Mutating a nanobody against a Pedobacter PKD domain-containing protein

The target, a PKD domain-containing protein from Pedobacter: MKIEKLIGCLLIVAMSFVACKKTSERVIDCFGESFLLSVHVKVNEANGKQVATEVKYLGSKTISGIKWEYGDGSTESTTGLVGNHTYASAGTYTVKARVSFRDGKSSCEVDPTKNVSIQ

The starting nanobody, numbered sequentially rather than by an antibody scheme: EVQLVESGGGLVQPGGSLRLSCAASGYFTSSFTMGWYRQAPGKGREFVAAITSGGSTYYADSVKGRFTISRDNSKNTVYLQMNSLRAEDTAVYYCAALDRRQNFNSYWGQGTQVTVSS

Backbone model:
């Protein structure tokens, strides 16, 4: 069992030089998208614990979905570019948008973030 | 605040060359990753090339072997040498700076037009 894992890892590493190139090319394809994404967070004036979040995208690839992580353990999956969340407590939170792209055979994920202070 | 100003665009025949420059000023640091993007009318911005603070370079497949990105930190300037230009390279070229320490804060220039036409 351990020997098979080691042999598999070595074979995967050798064959994965080609597969790692494909994986690296996927990651490289997404590298440029990180410049084209931003997360914006608007705190509700009437309820300072309530936020609307938005991903803005300047590129031409298809966004297939967003998984929001609000930094307090809460998540939300959306098909659109907007998320909504209400925090239970004041604090500084990191909002992360896990943005999935599809471009033909290639897919990738870019995870822009924004810090927000909740009063 | 970071300000980016592109120059070096123009009209060139197919097969020709151009060298774009991007001068950075303001709160610019050598830790920024610098990039070039282009946008044809009616399309989104397309990645062209990037250079990290450590000097690693990345290229879109459509420009590999023809374009070379470089940076001169003594002048706070990033260059794009464009050789073997084709009609499909016609676009507005934008310089970009990415501050990875602030989680994808990006800064953009106003762009410079490159037109490849006979």
């Amino acid at each position: 069992m351990k020997i098979e894992k080691l042999i598999g890892c070595l074979l995967i590493v050798a064959m994965s030089f080609v597969a790692c190139k494909k994986t690296s090319e996927r990651v490289i394809d997404c590298f440029g998208e990180s410049f084209l994404l931003s997360v914006h967070v608007k705190v509700n004036e009437a309820n300072g614990k309530q936020v609307a979040t938005e991903v803005k995208y300047l590129g031409s690839k298809t966004i297939s979905g967003i998984k929001w992580e609000y930094g307090d353990g809460s998540t939300e999956s959306t098909t659109g570019l907007v998320g909504n969340h209400t925090y239970a407590s004041a604090g500084t939170y990191t909002v992360k948008a896990r943005v999935s792209f599809r471009d033909g055979k290639s897919s990738c994920e870019v995870d822009p973030t924004k810090n927000v202070s909740i009063q | 605040e970071v300000q980016l100003v592109e120059s070096g665009g123009g009209l060139v025949q197919p097969g020709g060359s151009l060298r774009l420059s991007c001068a950075a000023s303001g709160y610019f640091t050598s830790s920024f990753t610098m990039g070039w993007y282009r946008q044809a009318p009616g399309k989104g911005r397309e990645f062209v090339a990037a250079i990290t603070s450590g000097g690693s370079t990345y290229y879109a497949d459509s420009v590999k072997g023809r374009f070379t990105i470089s940076r001169d930190n003594s002048k706070n300037t990033v260059y794009l040498q464009m050789n073997s230009l084709r009609a499909e390279d016609t676009a507005v070229y934008y310089c970009a700076a990415l501050d990875r320490r602030q989680n994808f804060n990006s800064y953009w220039g106003q762009g410079t037009q490159v037109t490849v036409s006979s």

All structures and binding outcomes here are computed predictions, with no affinity measurements behind them.

1. The first mutant changed L to I at position 98 and F to S at position 104 of the binder, and was flagged as probably indistinguishable from the working design, which was the starting sequence. In CDR3, one mutation moved the branch point of a hydrophobic side chain and the other exchanged an aromatic ring for a small hydroxyl group. Neither design settled reliably on the target, so no contacts could be assigned.

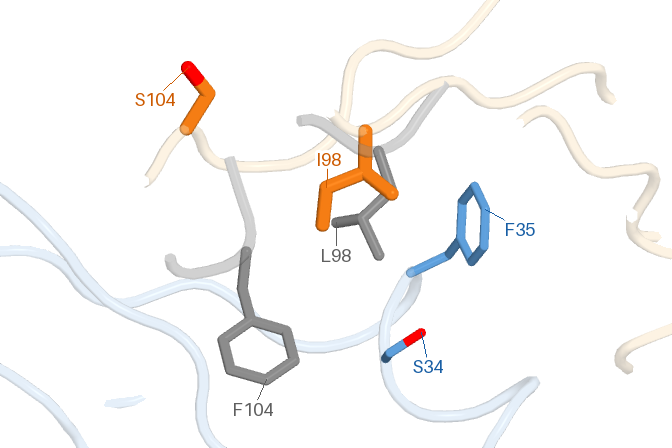
F to S at 104 and L to I at 98 near target S34 and F35, with the old binder laid onto the new pose, old side chains in gray, new ones in orange and target residues in blue. These views use one predicted model apiece and draw its polar contacts as dashes; only those that persist from model to model count as bonds in the text.

2. I would call Y to W at position 58, together with L to F at position 98, neutral for predicted binding. These mutations added aromatic bulk to CDR2 and CDR3. Large rings can bury a good deal of surface, but the binder's placement remained uncertain, and the working design stayed as it was.

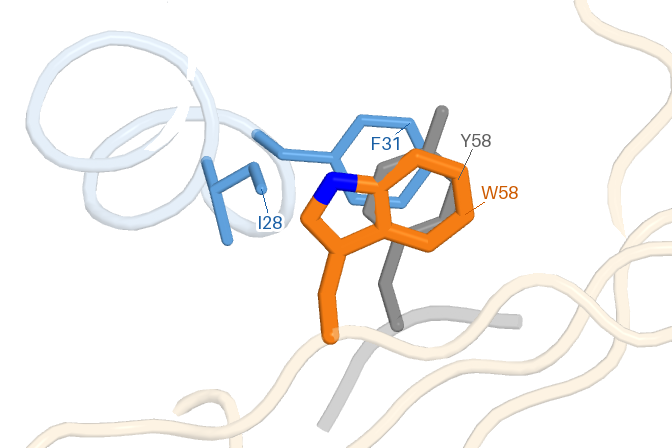
Y to W at 58, with target I28 and F31.

3. Assuming the binder acquired A to S at position 97 and S to K at position 106, the complex was expected to be about as stable as before. CDR3 gained a hydroxyl group and a long, positively charged side chain. With no dependable model of the complex, neither could be paired with a target residue, and neither was kept.

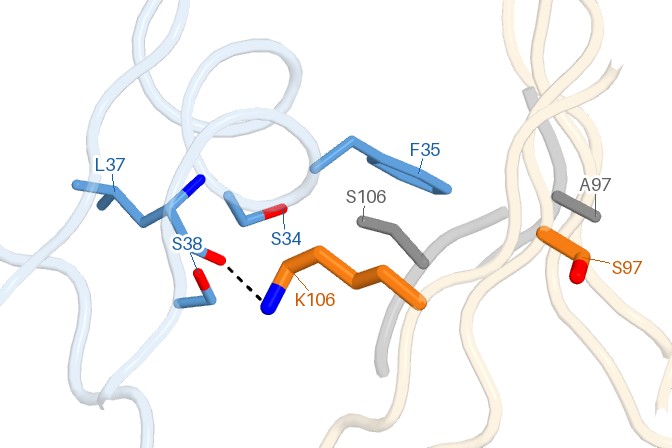
S to K at 106 and A to S at 97, with target S34, F35, L37 and S38.

4. Carrying F to M at position 104, the binder was predicted to attach with roughly equal firmness. Methionine kept this CDR3 position hydrophobic while trading a rigid ring for a flexible chain. The binding arrangement was still unresolved, and F104 stayed.

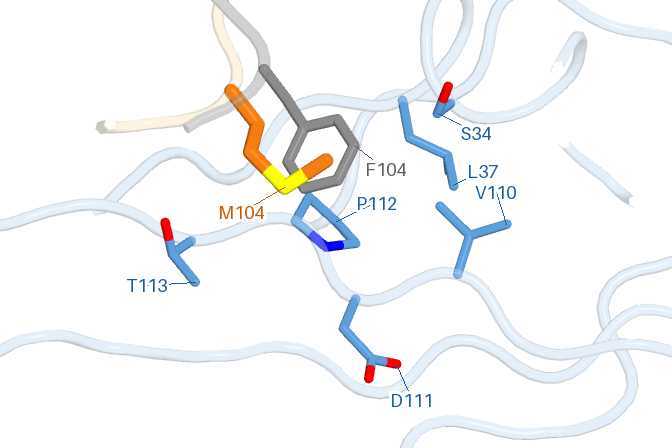
F to M at 104, with target S34, L37 and V110 through T113.

5. Judged against the working design, the mutant with T to V at position 33 had a modelled hold that was neither firmer nor looser. Valine has nearly the shape of threonine, with a methyl in place of the hydroxyl. Making this CDR1 position less polar gave no trustworthy interface, and the mutation was set aside.

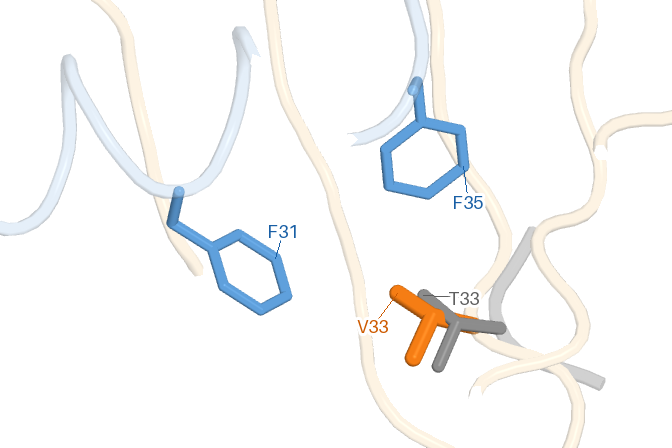
T to V at 33, with target F31 and F35.

6. With S to G at position 106, predicted affinity was about maintained. Glycine removed a small polar side chain and allowed the CDR3 backbone more freedom. The binder again lacked a well-defined position on the target, so the starting sequence remained the working design.

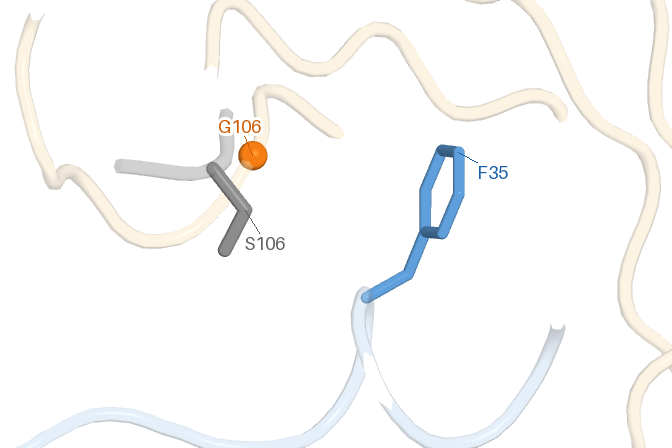
S to G at 106, with target F35.

7. A mutant combining A to V at position 50, A to E at position 96 and S to Y at position 106 was flagged as probably looser than the working design. Each mutation enlarged a small residue, in CDR2 or CDR3, and glutamate also brought a charge. Crowding was a possible cause, but there were no reliable contacts to test that idea or single out a mutation. All were dropped.

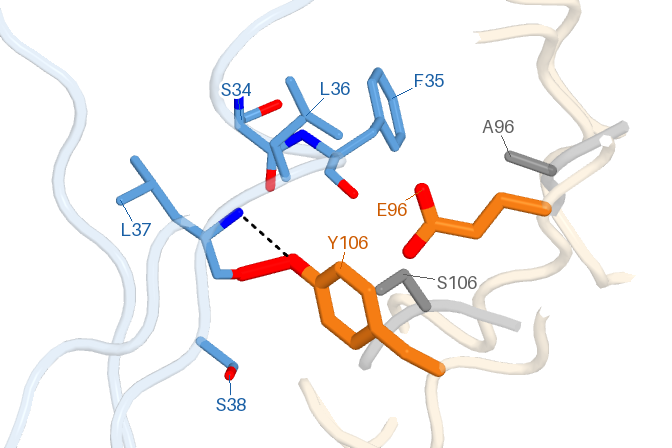
S to Y at 106 and A to E at 96, with target S34 through S38.

8. I would call the combination of Y to L at position 58, L to V at position 98 and F to W at position 104 a loser for predicted binding. It removed a ring from CDR2, shortened one CDR3 side chain and enlarged another. The model could not place this mutant with confidence, so contacts did not explain the decline, and the working design was unchanged.

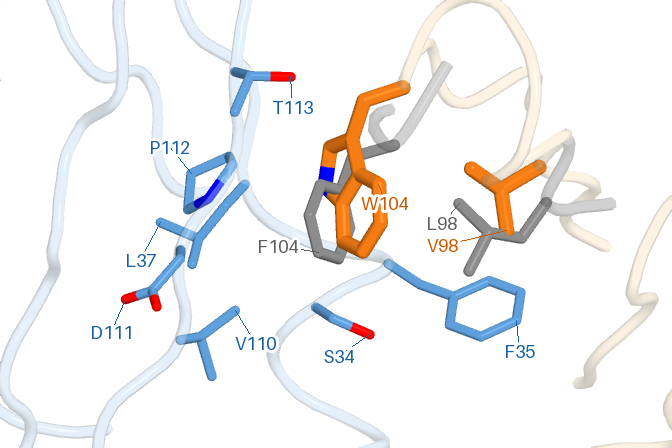
F to W at 104 and L to V at 98, with target S34, F35, L37 and V110 through T113.

9. Assuming the binder acquired F to W at position 104 alone, the complex was expected to be far more stable. A well-defined interface appeared for the first time. Binder W104 lay against target S34, V110, D111 and P112 and hydrogen-bonded to the backbone of target S34 and L37, while its own backbone paired with that of target T113. Tryptophan offers a broad ring system and an NH donor, a combination that F, S and M lack, and this plausibly let it bridge the target's helix and the stretch around P112. The same mutation had been present in mutant 8, suggesting that one or both of its companions there had masked the benefit. This mutant became the working design.

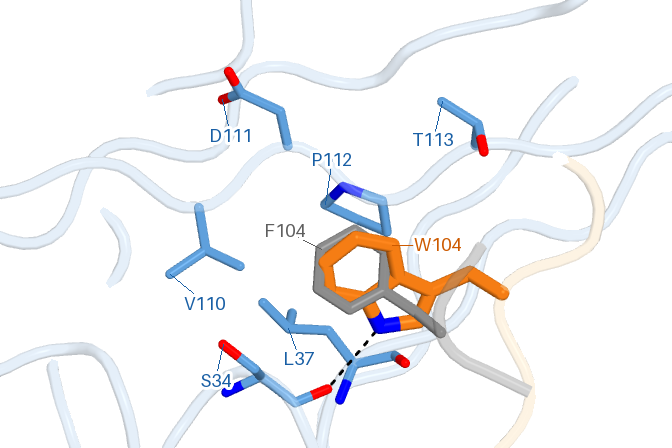
F to W at 104, with target S34, L37 and V110 through T113.

10. Carrying T to D at position 33 and R to G at position 101, the binder was predicted to attach more firmly. Binder T33 had rested against target F31 and F35, whereas D33 only grazed them. Position 101 kept its backbone hydrogen bond to target T113, which needed no arginine side chain, and binder R100 gained a hydrogen bond to target S34. Glycine may have let the loop settle more comfortably, but the two mutations could not be credited separately. Both entered the working design.

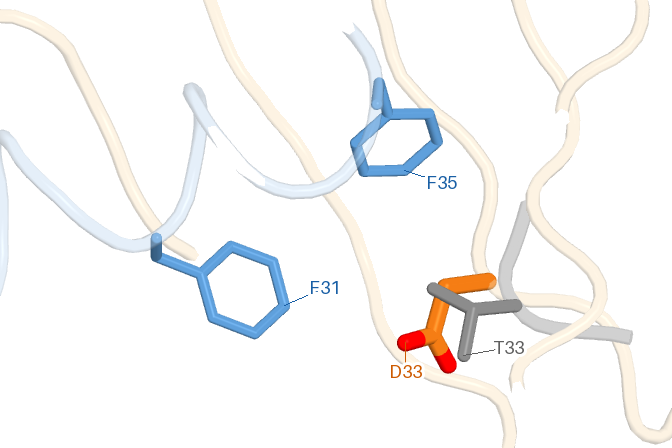
T to D at 33, with target F31 and F35.

11. Judged against the working design, the mutant with S to F at position 31, Y to S at position 58 and N to G at position 103 had a far looser modelled hold. Binder position 31 made no lasting contact with either side chain. Position 58 traded packing on target F31 for a hydrogen bond to target D29, and binder D33 gained packing on that same F31. In CDR3, N103 had hydrogen-bonded to the backbone of target N115, but G103 merely brushed target T113. Binder G101 and Q102 also lost their backbone bonds to T113, and binder R100 its bond to target S34. The losses clustered around position 103, making that mutation the likeliest cause, though it was not isolated. The mutant was discarded.

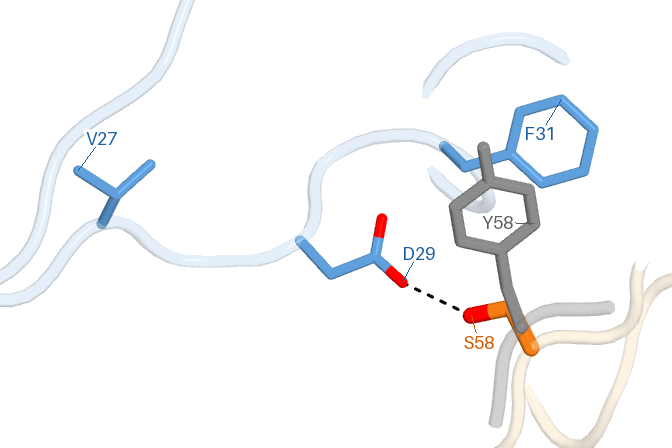
Y to S at 58, with target V27, D29 and F31.

12. With S to T at position 53 and Q to G at position 102, predicted affinity was essentially maintained. Position 53, in CDR2, had no consistent contact before or after. Binder G102 gave up the glutamine's hydrogen bond to target N115 but kept the backbone bonds to target T113 and K114, while binder S106 lost its packing on target F35. Position 102 thus seemed to contribute mainly through its backbone. The working design did not change.

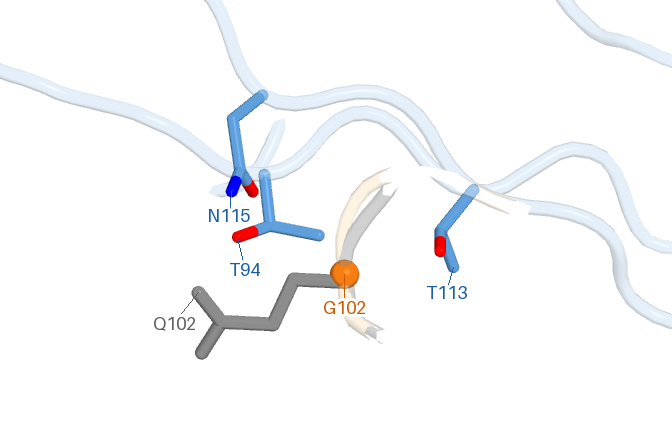
Q to G at 102, with target T94, T113 and N115.

13. A mutant combining Y to S at position 58, Q to G at position 102 and S to T at position 106 was flagged as probably tighter than the working design. Binder S58 again hydrogen-bonded to target D29 where tyrosine had packed on target F31, and binder D33 gained packing on F31. G102 again lost the bond to target N115 and preserved the backbone bonds. Like the serine before it, binder T106 packed on target F35 and hydrogen-bonded to its backbone. Threonine's extra methyl may have improved that fit, but the contacts did not establish which mutation helped. All three were carried forward.

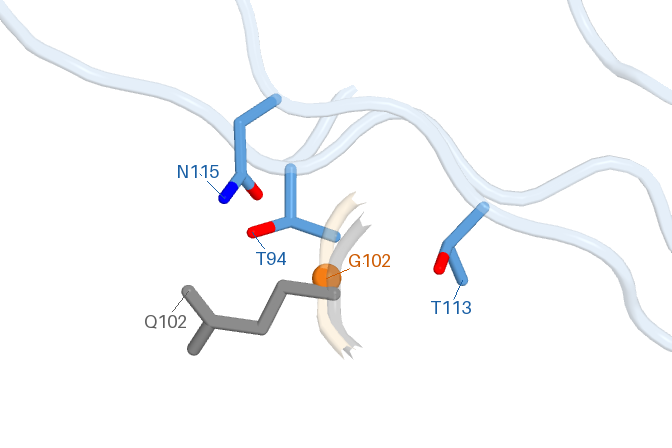
Q to G at 102, with target T94, T113 and N115.

14. I would call I to T at position 51, together with N to G at position 103, a loser for predicted binding. Position 51, in CDR2, only skimmed target F31 with either side chain. Binder N103 had packed on target N115 and bonded to its backbone, whereas G103 made only glancing contact with target T113 and K114. Binder G101 and G102 lost their backbone bonds to that strand as well. The echo of mutant 11 suggested that asparagine held this part of CDR3 in place, and a third consecutive glycine may have left it too flexible. Neither mutation was kept.

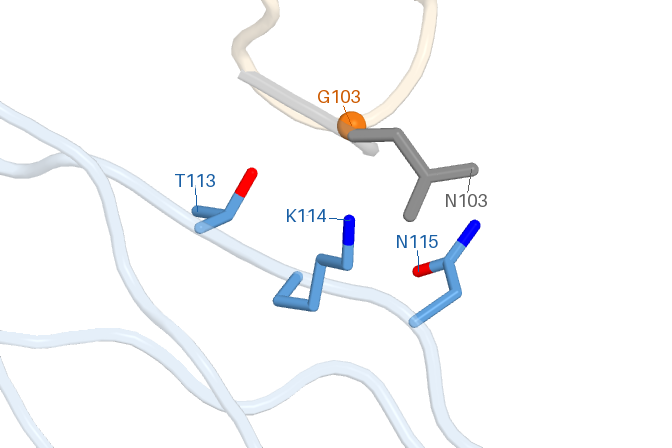
N to G at 103, with target T113, K114 and N115.

15. Assuming the binder acquired A to F at position 50 and T to K at position 106, the complex was expected to be far less stable. Binder F50 packed on target F31 and F35, as alanine had. Binder K106 kept threonine's contacts with target F35 and added a hydrogen bond to the backbone of target L37. Elsewhere, however, binder D33 lost its packing on target F31, L98 lost its packing on target S34, and W104 lost its backbone pairing with target T113. One or both larger side chains may have pushed the binder out of position, outweighing the added bond. The working design was retained.

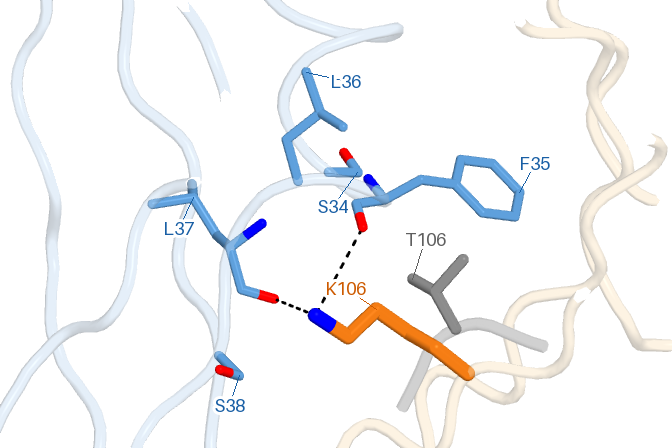
T to K at 106, with target S34 through S38.

16. Carrying G to Y at position 35, R to Q at position 100 and T to R at position 106, the binder was predicted to attach far less firmly. In the working design, binder G35 in CDR1 lightly touched target F35, R100 by now only grazed target F31 and S34, and T106 packed on F35 and bonded to its backbone. The mutant had no reliable binding arrangement at all. Tyrosine and arginine both added bulk where small residues had faced target F35, so crowding was a reasonable but unproven explanation. All three mutations were rejected.

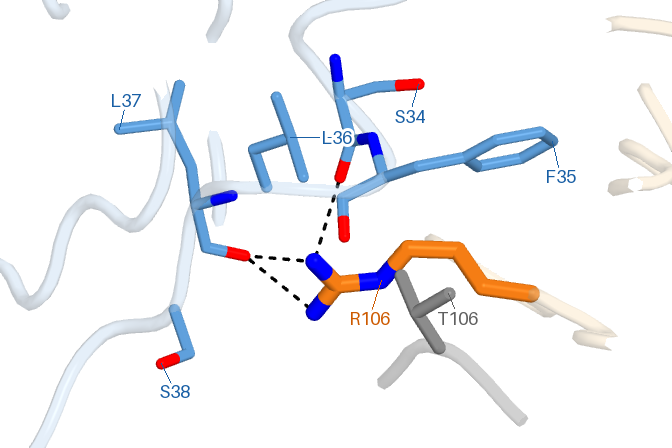
T to R at 106, with target S34 through S38.

17. Judged against the working design, the mutant with F to L at position 32 and S to Y at position 58 had a modelled hold that was neither firmer nor looser. Binder position 32, in CDR1, made no persistent contact either way. Restoring Y58 exchanged the hydrogen bond to target D29 for packing on target F31. The two interactions appeared roughly interchangeable, which cautioned against crediting S58 alone for the gain in mutant 13. The working design stood.

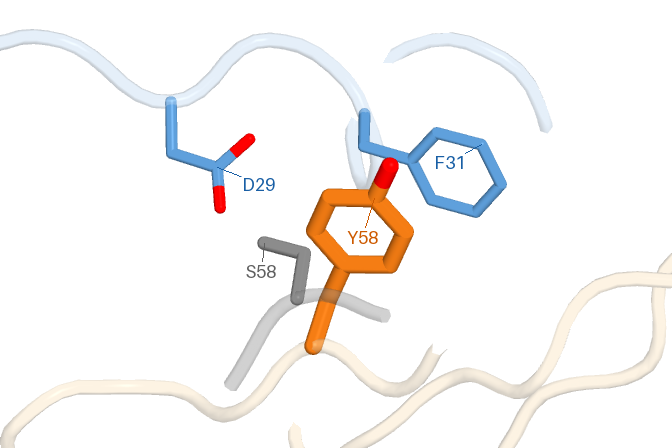
S to Y at 58, with target D29 and F31.

The best design overall was mutant 13, predicted to bind far better than the start and with a confidently modelled interface. It carried T to D at position 33, Y to S at position 58, R to G at position 101, Q to G at position 102, F to W at position 104 and S to T at position 106.

Its sequence: EVQLVESGGGLVQPGGSLRLSCAASGYFTSSFDMGWYRQAPGKGREFVAAITSGGSTSYADSVKGRFTISRDNSKNTVYLQMNSLRAEDTAVYYCAALDRGGNWNTYWGQGTQVTVSS

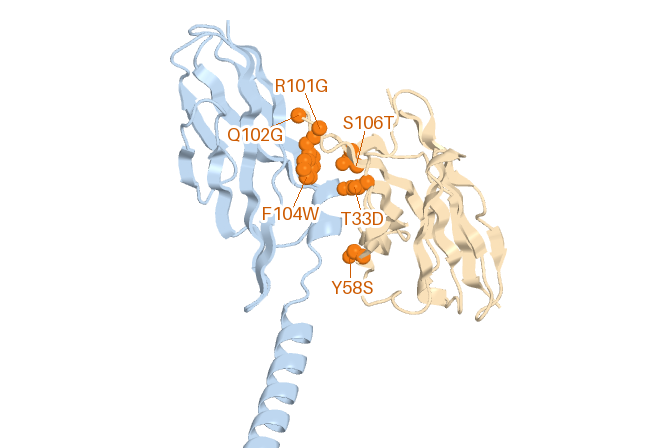
The whole final complex, with the target in pale blue, the binder in pale orange and side chains that differ from the start as orange spheres.

Above all, the predictions favored tryptophan at binder position 104, the only mutation that improved modelled binding on its own. It joined the target's helix at S34 to the segment from V110 to T113. Beside it, they favored N103 against target N115, apparently steadying the backbone bonds from binder positions 101 and 102 to target T113 and K114. Glycine sufficed at 101 and 102, but both mutants with glycine at 103 fared worse.

On the target's helix, the predictions favored a close fit around F31, F35 and L36. Binder D33, A50, T52, A96 and T106 supplied compact side chains against the phenylalanines, with T106 also bonding to the backbone of F35 and binder L98 covering target S34 and F35. Aromatic framework residues completed the surface: binder Y37 packed on target F35 and L36 and bonded to the backbone of target G32, binder F47 lay on target D29 and G32, and binder W108 rested on target L36. Position 58 accepted either serine toward target D29 or tyrosine against target F31.

The patterns to avoid, on these predictions, were removing the N103 side chain and adding bulk at several positions facing target F35, among binder 35, 50, 96 and 106. Those mutations were tested in combinations, so the warning applied more securely to the pattern than to any single residue.